# Changing a minibinder against an Lcl C-terminal domain-containing protein

The target is an Lcl C-terminal domain-containing protein from Campylobacterota, possibly just one domain of it: MKKIFVLSTLSIAVLYSGFWPDFSFAYEHGKGNVDKNFARDNKKQIVLDKKDKKFYYDAKPSKKMNYHDAVQYCEKMDYLGYTKWQLPTKEEMRSLLELSRRDVTVKHAFKHIQKGIYWSSTKDRKNEAWYFDFELGRYFVADMNKKFYALCVGREK

The starting minibinder is: SRKEALKEFKKALKDFEEALKTGEGIKDTNASVMKLLAALKEKYGFSDEELKGYKKRLKKNFKILAEIEAQ

Structure prediction before any mutation:
């Protein structure tokens, strides 16, 4: 089948109804958008969010751990002389999504984010917290006992 | 059973896709799909390979949902 096109469209229809034509097959592997706001410092192995003045640890992936261990993992991190690393909020993690990417739905600047599930620091209920699935490009809540990856954020003044 | 769990997930997936088309019930069907997918992996031991096609289909559906949420 030829790619229809549509014409691309597509986005116009969103304004008028909840009906979507099936355009999901039009997204192609490898065509992900590049968000220039995020830049990697390869020597320091961090990713900079220039607009929000934040930086993310990207030297190696973490092991999977429960929520409380993920919080402590970031708070105990001492990297590049910075000791105020934290598990990112839901909003910070949401800012890292890049849904146009095929394999790992994260901003292009990251090299070591795994195709998997990452905790955010944001709680939702007594024993639940928000997580981000960088394979599916989606977020939801899970029991804090689940073991997921952790990514750590540093913030500039 | 694994068979029953998969059948339940397939129904939730179809319900979510219908909700995306109609605009009704998106939140509840999204929640059902995510919960049932987690159960397939953790309670019923489905491998990544066994779920590959469903995850690809879900990824496309979540792109559609994100476009709806952006308006």

Every structure and binding outcome here is a computed prediction, with no laboratory measurement behind it.

1. Aspartate 15, in the binder's first helix, makes no lasting contact with the target. Would changing it to asparagine make predicted binding worse or better? Neither, so the starting design remains the parent sequence. Asn15 is no more involved than aspartate was, although the pose shifts and the binder's Lys59 stops resting against the target's Leu136. The charge at position 15 appears to matter little.

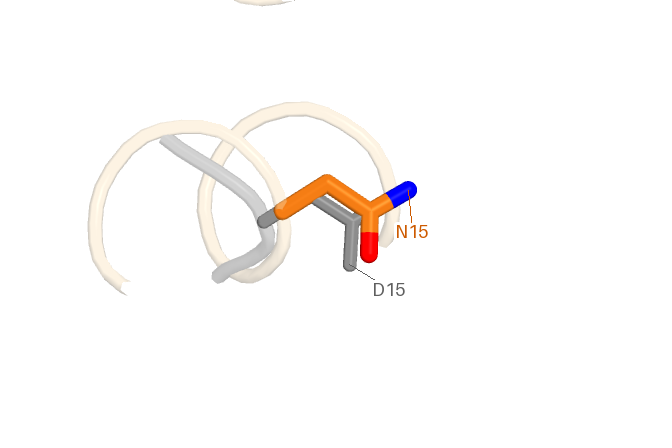
Aspartate 15 to asparagine, with the old side chain gray and the new one orange; target residues, blue in these close-ups, are too distant to be drawn here. Here and below, any dashes link polar atoms that lie close in one sampled model; the text goes by what most predictions agree on, which may be fewer bonds.

2. The binder's Met34, in the second helix, lies against the target's Tyr131 and Phe140. Is the methionine 34 to phenylalanine variant predicted to bind less well than the parent sequence? Yes, much less well, and it has no reliable docked position. An aromatic partner might seem natural for these rings, but flexible methionine can probably fit against them in a way that rigid phenylalanine cannot.

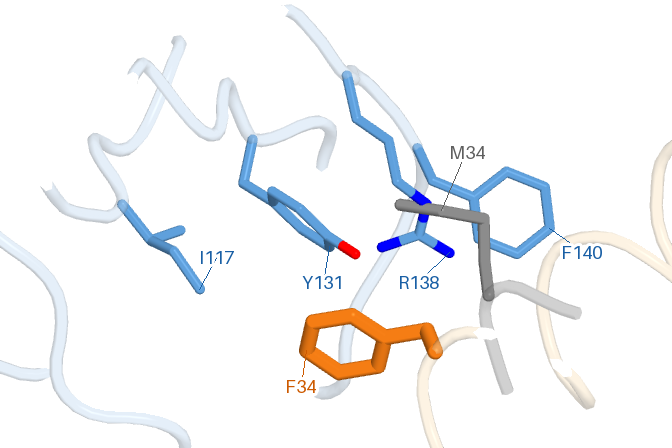
Methionine 34 to phenylalanine, with the target's Ile117, Tyr131, Arg138 and Phe140.

3. This step changes alanine 31 to methionine and leucine 58 to lysine. Ala31 sits against the target's Phe140, while Leu58, in the third helix, only grazes the target's Leu136. Does the variant gain or lose predicted affinity? It loses a great deal, and its placement becomes uncertain. Methionine may crowd Phe140, or lysine may bring charge to a spot that suits a hydrophobic residue; the two effects cannot be separated.

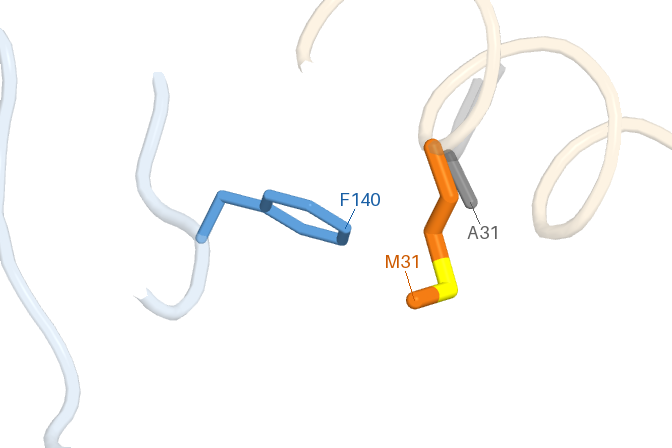
Alanine 31 to methionine, overlaid on the parent's pose beside the target's Phe140.

4. The binder's Lys35 also leans on the target's Phe140. Would changing lysine 35 to isoleucine make modelled binding worse or better? Far worse, with no convincing complex. Lysine can lay its long carbon chain along a ring while keeping its charged tip in water. Isoleucine is more hydrophobic, but it is shorter and branched, and may be unable to make the same contact.

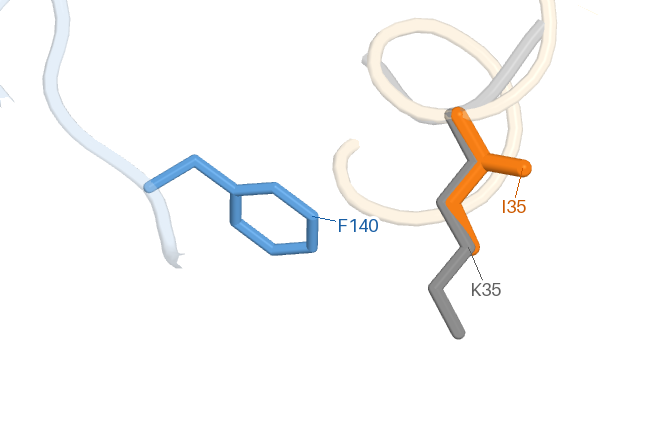
Lysine 35 to isoleucine, overlaid on the parent's pose beside the target's Phe140.

5. The binder's Leu20, in the first helix, has no regular target partner, and its Lys60 just brushes the target's Ser24. With leucine 20 changed to phenylalanine and lysine 60 to valine, is binding expected to be weaker than the parent's? Yes, far weaker, and no dependable pose emerges. Such slight contacts do not explain the loss. Either change might disturb the binder's own helices, which valine in particular suits poorly.

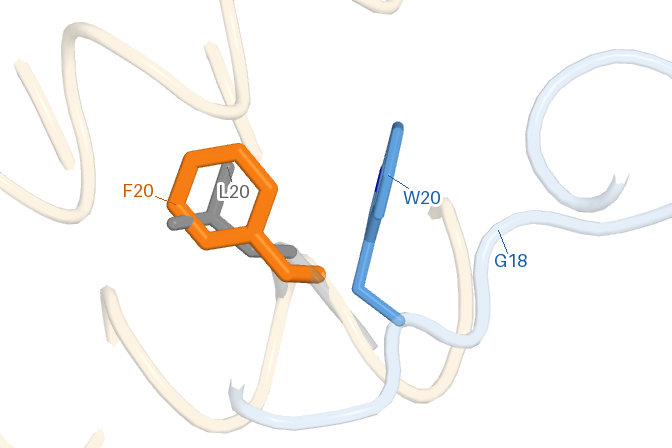
Leucine 20 to phenylalanine, overlaid on the parent's pose near the target's Gly18 and Trp20.

6. Here lysine 60 changes to arginine and glutamate 69 to alanine. Lys60 lies at the fringe by the target's Ser24, while Glu69, late in the third helix, forms a salt bridge with the target's Arg138. Does computed affinity rise or fall? It falls sharply, and the binder cannot be placed with confidence. Removing the acidic partner of Arg138 is a plausible cause, though the arginine at position 60 could contribute.

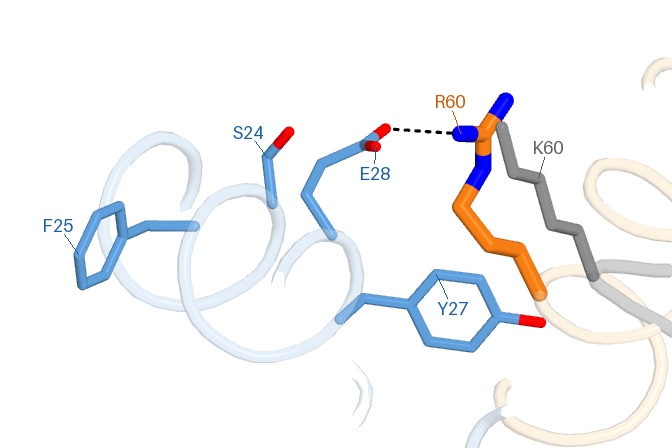
Lysine 60 to arginine, with the target's Ser24, Phe25, Tyr27 and Glu28.

7. The binder's Lys35 rests on the target's Phe140, and its Glu69 pairs with the target's Arg138. Would changing lysine 35 to leucine and glutamate 69 to valine make predicted binding worse or better? Much worse, leaving no trustworthy pose. Leucine lacks the reach of lysine, and valine cannot form a salt bridge. Both explanations agree with earlier steps, but this pair cannot show which matters more.

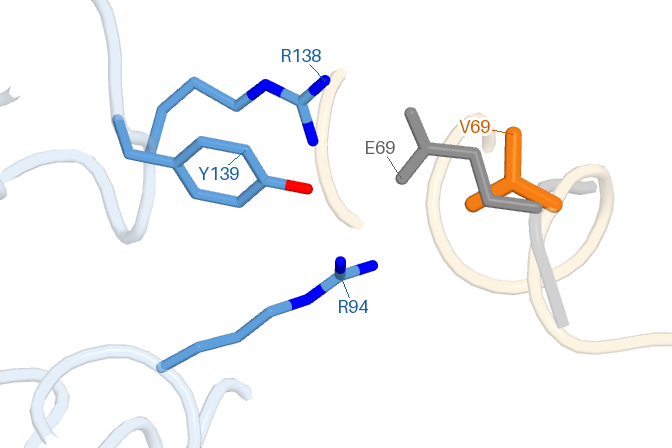
Glutamate 69 to valine, overlaid on the parent's pose with the target's Arg94, Arg138 and Tyr139.

8. The binder's Asn30 scarcely reaches the target's Arg138. Its Lys59 hydrogen-bonds to the backbone of the target's Arg101 and Arg102 and lies against Arg102 and Leu136. Does changing asparagine 30 to serine and lysine 59 to isoleucine weaken modelled binding? Yes, severely, and the docking becomes unreliable. Isoleucine has no side-chain donor to offer that loop backbone, which makes it the likelier cause, though serine is not ruled out.

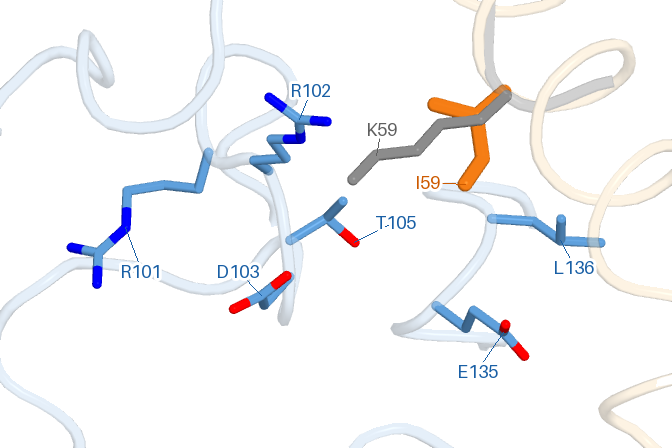
Lysine 59 to isoleucine, overlaid on the parent's pose with the target's Arg101, Arg102, Glu135 and Leu136.

9. This step changes leucine 20 to methionine and lysine 55 to glutamine. Leu20 has no settled target contact, whereas Lys55, in the third helix, forms a salt bridge with the target's Glu135 and lies along Leu136. Is predicted affinity gained or lost? Much of it is lost, along with any well-defined pose. Neutral glutamine cannot balance the charge of Glu135, which may be the reason, but the change at position 20 could share responsibility.

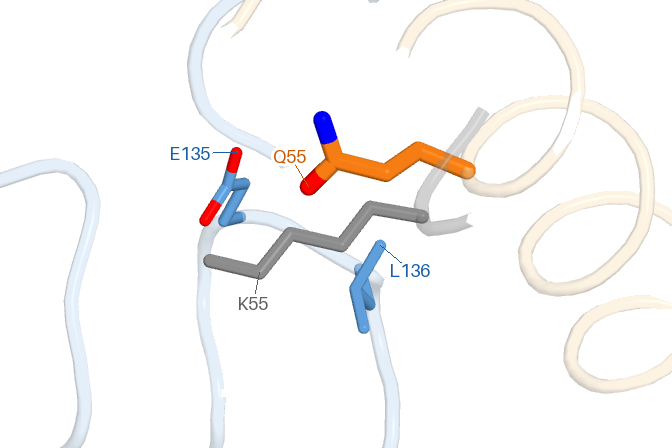
Lysine 55 to glutamine, with the target's Glu135 and Leu136.

10. Gln71, the binder's last residue, lies beyond the third helix and holds no steady contact with the target. Would changing glutamine 71 to phenylalanine make computed binding worse or better? Far worse, with no credible docked arrangement. The contacts offer no explanation, so even a residue outside the interface cannot be assumed free to change.

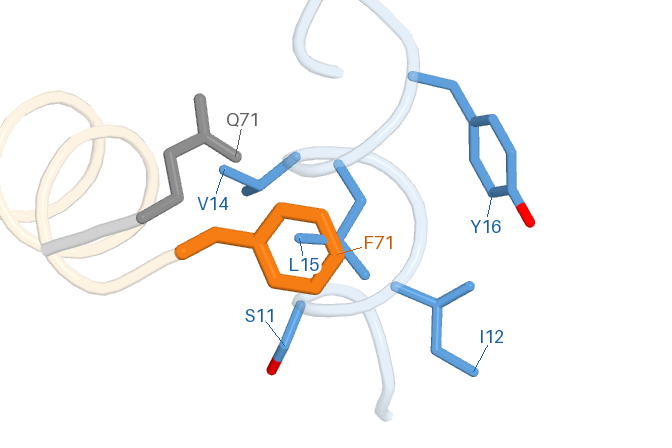
Glutamine 71 to phenylalanine, overlaid on the parent's pose near the target's Ile12, Val14, Leu15 and Tyr16.

11. The binder's Asn30, in the second helix, makes only glancing contact with the target's Arg138. Is the asparagine 30 to histidine variant predicted to bind less well than the parent sequence? No, it binds better in the model and becomes the new parent. His30 both hydrogen-bonds to Arg138 and lies against it, although the binder's Lys59 no longer nestles against the target's Arg102. Histidine probably helps because its ring offers arginine a flat surface together with a nitrogen that can accept a hydrogen bond.

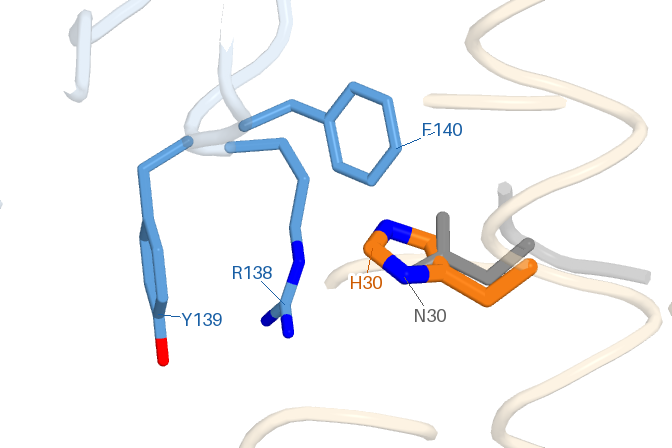
Asparagine 30 to histidine, with the target's Arg138, Tyr139 and Phe140.

12. In the parent, which now carries His30, Phe62 of the third helix presses against the target's Leu136 and Arg138. Does changing phenylalanine 62 to isoleucine raise or lower expected affinity? It lowers it greatly, and the binder's position is left in doubt. A flat ring can cover both a leucine and the side of an arginine, and the smaller, branched isoleucine probably cannot match that shape.

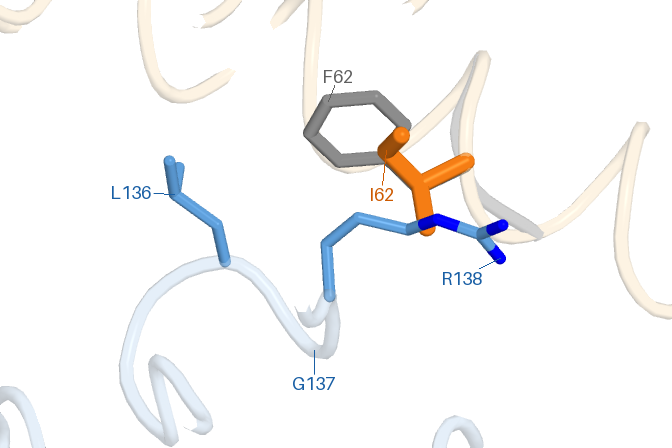
Phenylalanine 62 to isoleucine, overlaid on the parent's pose with the target's Leu136, Gly137 and Arg138.

13. The binder's Lys55 lies against the target's Glu135 and Leu136 and forms a salt bridge with Glu135. Would changing lysine 55 to arginine make predicted binding worse or better? Much worse. Arg55 keeps those contacts and even adds a salt bridge to the target's Asp133, so the contacts do not account for the result. Keeping the charge and gaining a partner does not guarantee a better design.

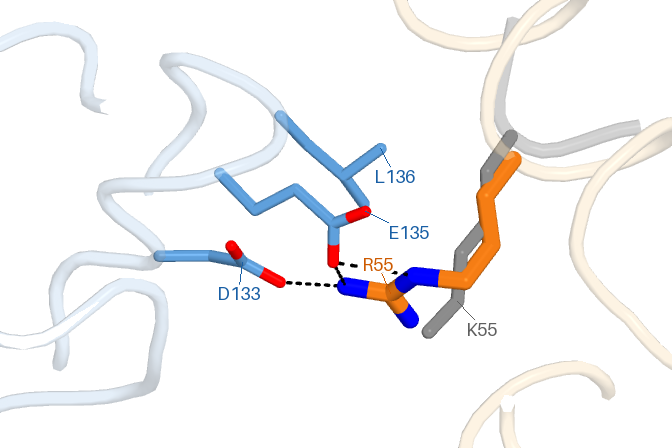
Lysine 55 to arginine, with the target's Asp133, Glu135 and Leu136.

14. The binder's Glu42, in the second helix, touches the target's Lys146 and forms a salt bridge with it, while its Phe62 covers the target's Leu136 and Arg138. Is a variant changing glutamate 42 to phenylalanine and phenylalanine 62 to tryptophan expected to bind less well than the parent? Yes, by a wide margin, and it finds no reliable pose. One change removes a charge pair and the other adds bulk at an occupied site, so either could be responsible.

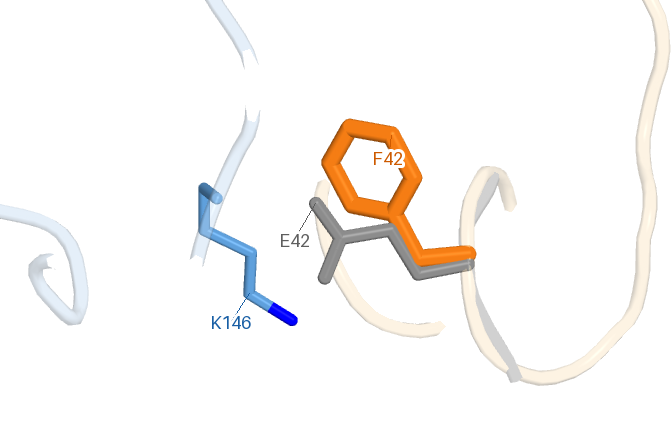
Glutamate 42 to phenylalanine, overlaid on the parent's pose beside the target's Lys146.

15. This step changes lysine 59 to arginine and glutamate 69 to aspartate. In the parent, Lys59 hydrogen-bonds to the backbone of the target's Arg102 and touches Leu136, and Glu69 pairs with the target's Arg138. Does the variant gain or lose modelled affinity? It loses heavily, and its docking is uncertain. Both charges are preserved, which points toward geometry. Aspartate may be too short to reach Arg138, though this step alone cannot distinguish the two changes.

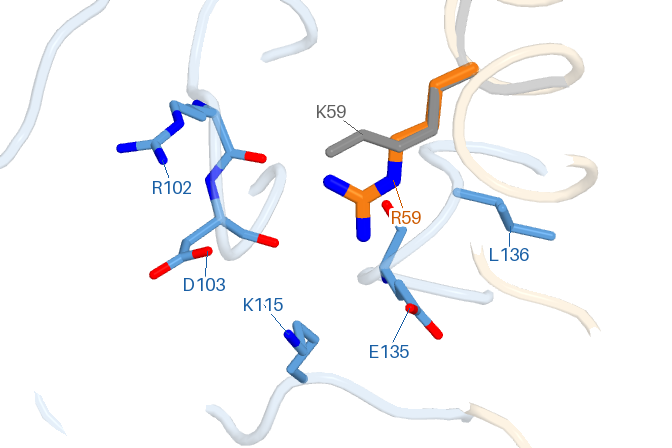
Lysine 59 to arginine, overlaid on the parent's pose with the target's Arg102, Asp103, Glu135 and Leu136.

16. The binder's Lys43, in the second helix, has no consistent target contact, while its Lys59 meets the target's Leu136 and the backbone of Arg102. Would changing lysine 43 to glutamate and lysine 59 to arginine make predicted binding worse or better? Better, and both changes are kept. Glu43 stays out of the interface, but Arg59 hydrogen-bonds to the backbone of the target's Arg101, Arg102 and Glu135 and lies against Thr105 and Leu136. Arginine's broad head seems suited to bridging these loops, though Glu43 may help indirectly and neither change was tried alone. The result also casts more suspicion on Asp69 in step 15.

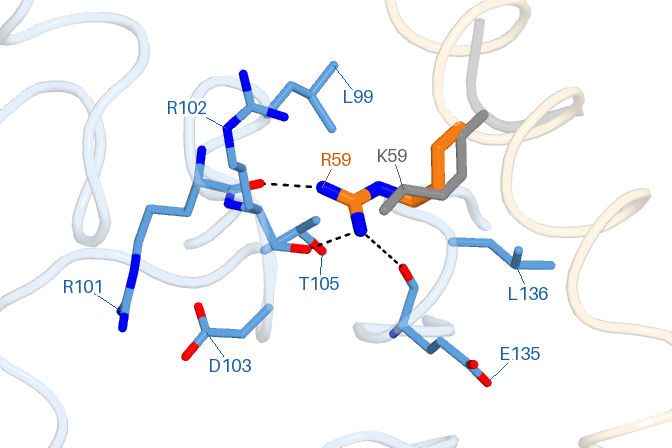
Lysine 59 to arginine, with the target's Leu99, Arg101, Arg102, Thr105, Glu135 and Leu136.

The best design comes from step 16 and carries His30, Glu43 and Arg59. It is predicted to bind far better than the starting design, through a confidently modelled interface.

Its sequence is: SRKEALKEFKKALKDFEEALKTGEGIKDTHASVMKLLAALKEEYGFSDEELKGYKKRLRKNFKILAEIEAQ

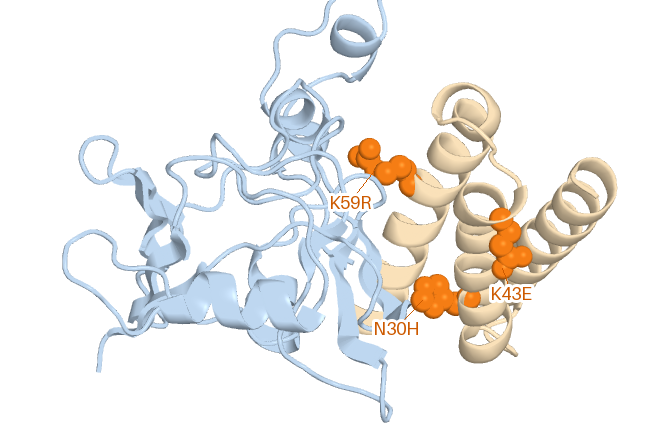
The whole final complex, with the target pale blue, the binder pale orange and the side chains that differ from the start as orange spheres.

The predictions favor a binder whose second and third helices surround the target's Arg138. That residue takes a hydrogen-bonding ring from the binder's His30, packing from Phe62 and Leu65, and a salt bridge from Glu69, which in the final design also reaches the target's Arg94. Nearby, the target's Phe140 is met by the binder's small Ala31 and by the long, flexible Met34 and Lys35.

Along the target's loops, the models favor long basic side chains on the binder: lysine at 55 for Glu135 and Leu136, arginine at 59 (tested successfully only alongside Glu43) for the exposed backbone, and Lys63 against Leu99. The binder's Glu42 supplies the opposite charge for the target's Lys146.

The predictions argue against phenylalanine at binder position 34, isoleucine at 35 or 62, arginine at 55 and phenylalanine at 71. They also discourage removing charges at 42, 55, 59 and 69, or shortening Glu69, although that evidence comes only from paired changes. Throughout, they favor side chains with the right reach, shape and hydrogen bonding over those that simply add hydrophobic surface.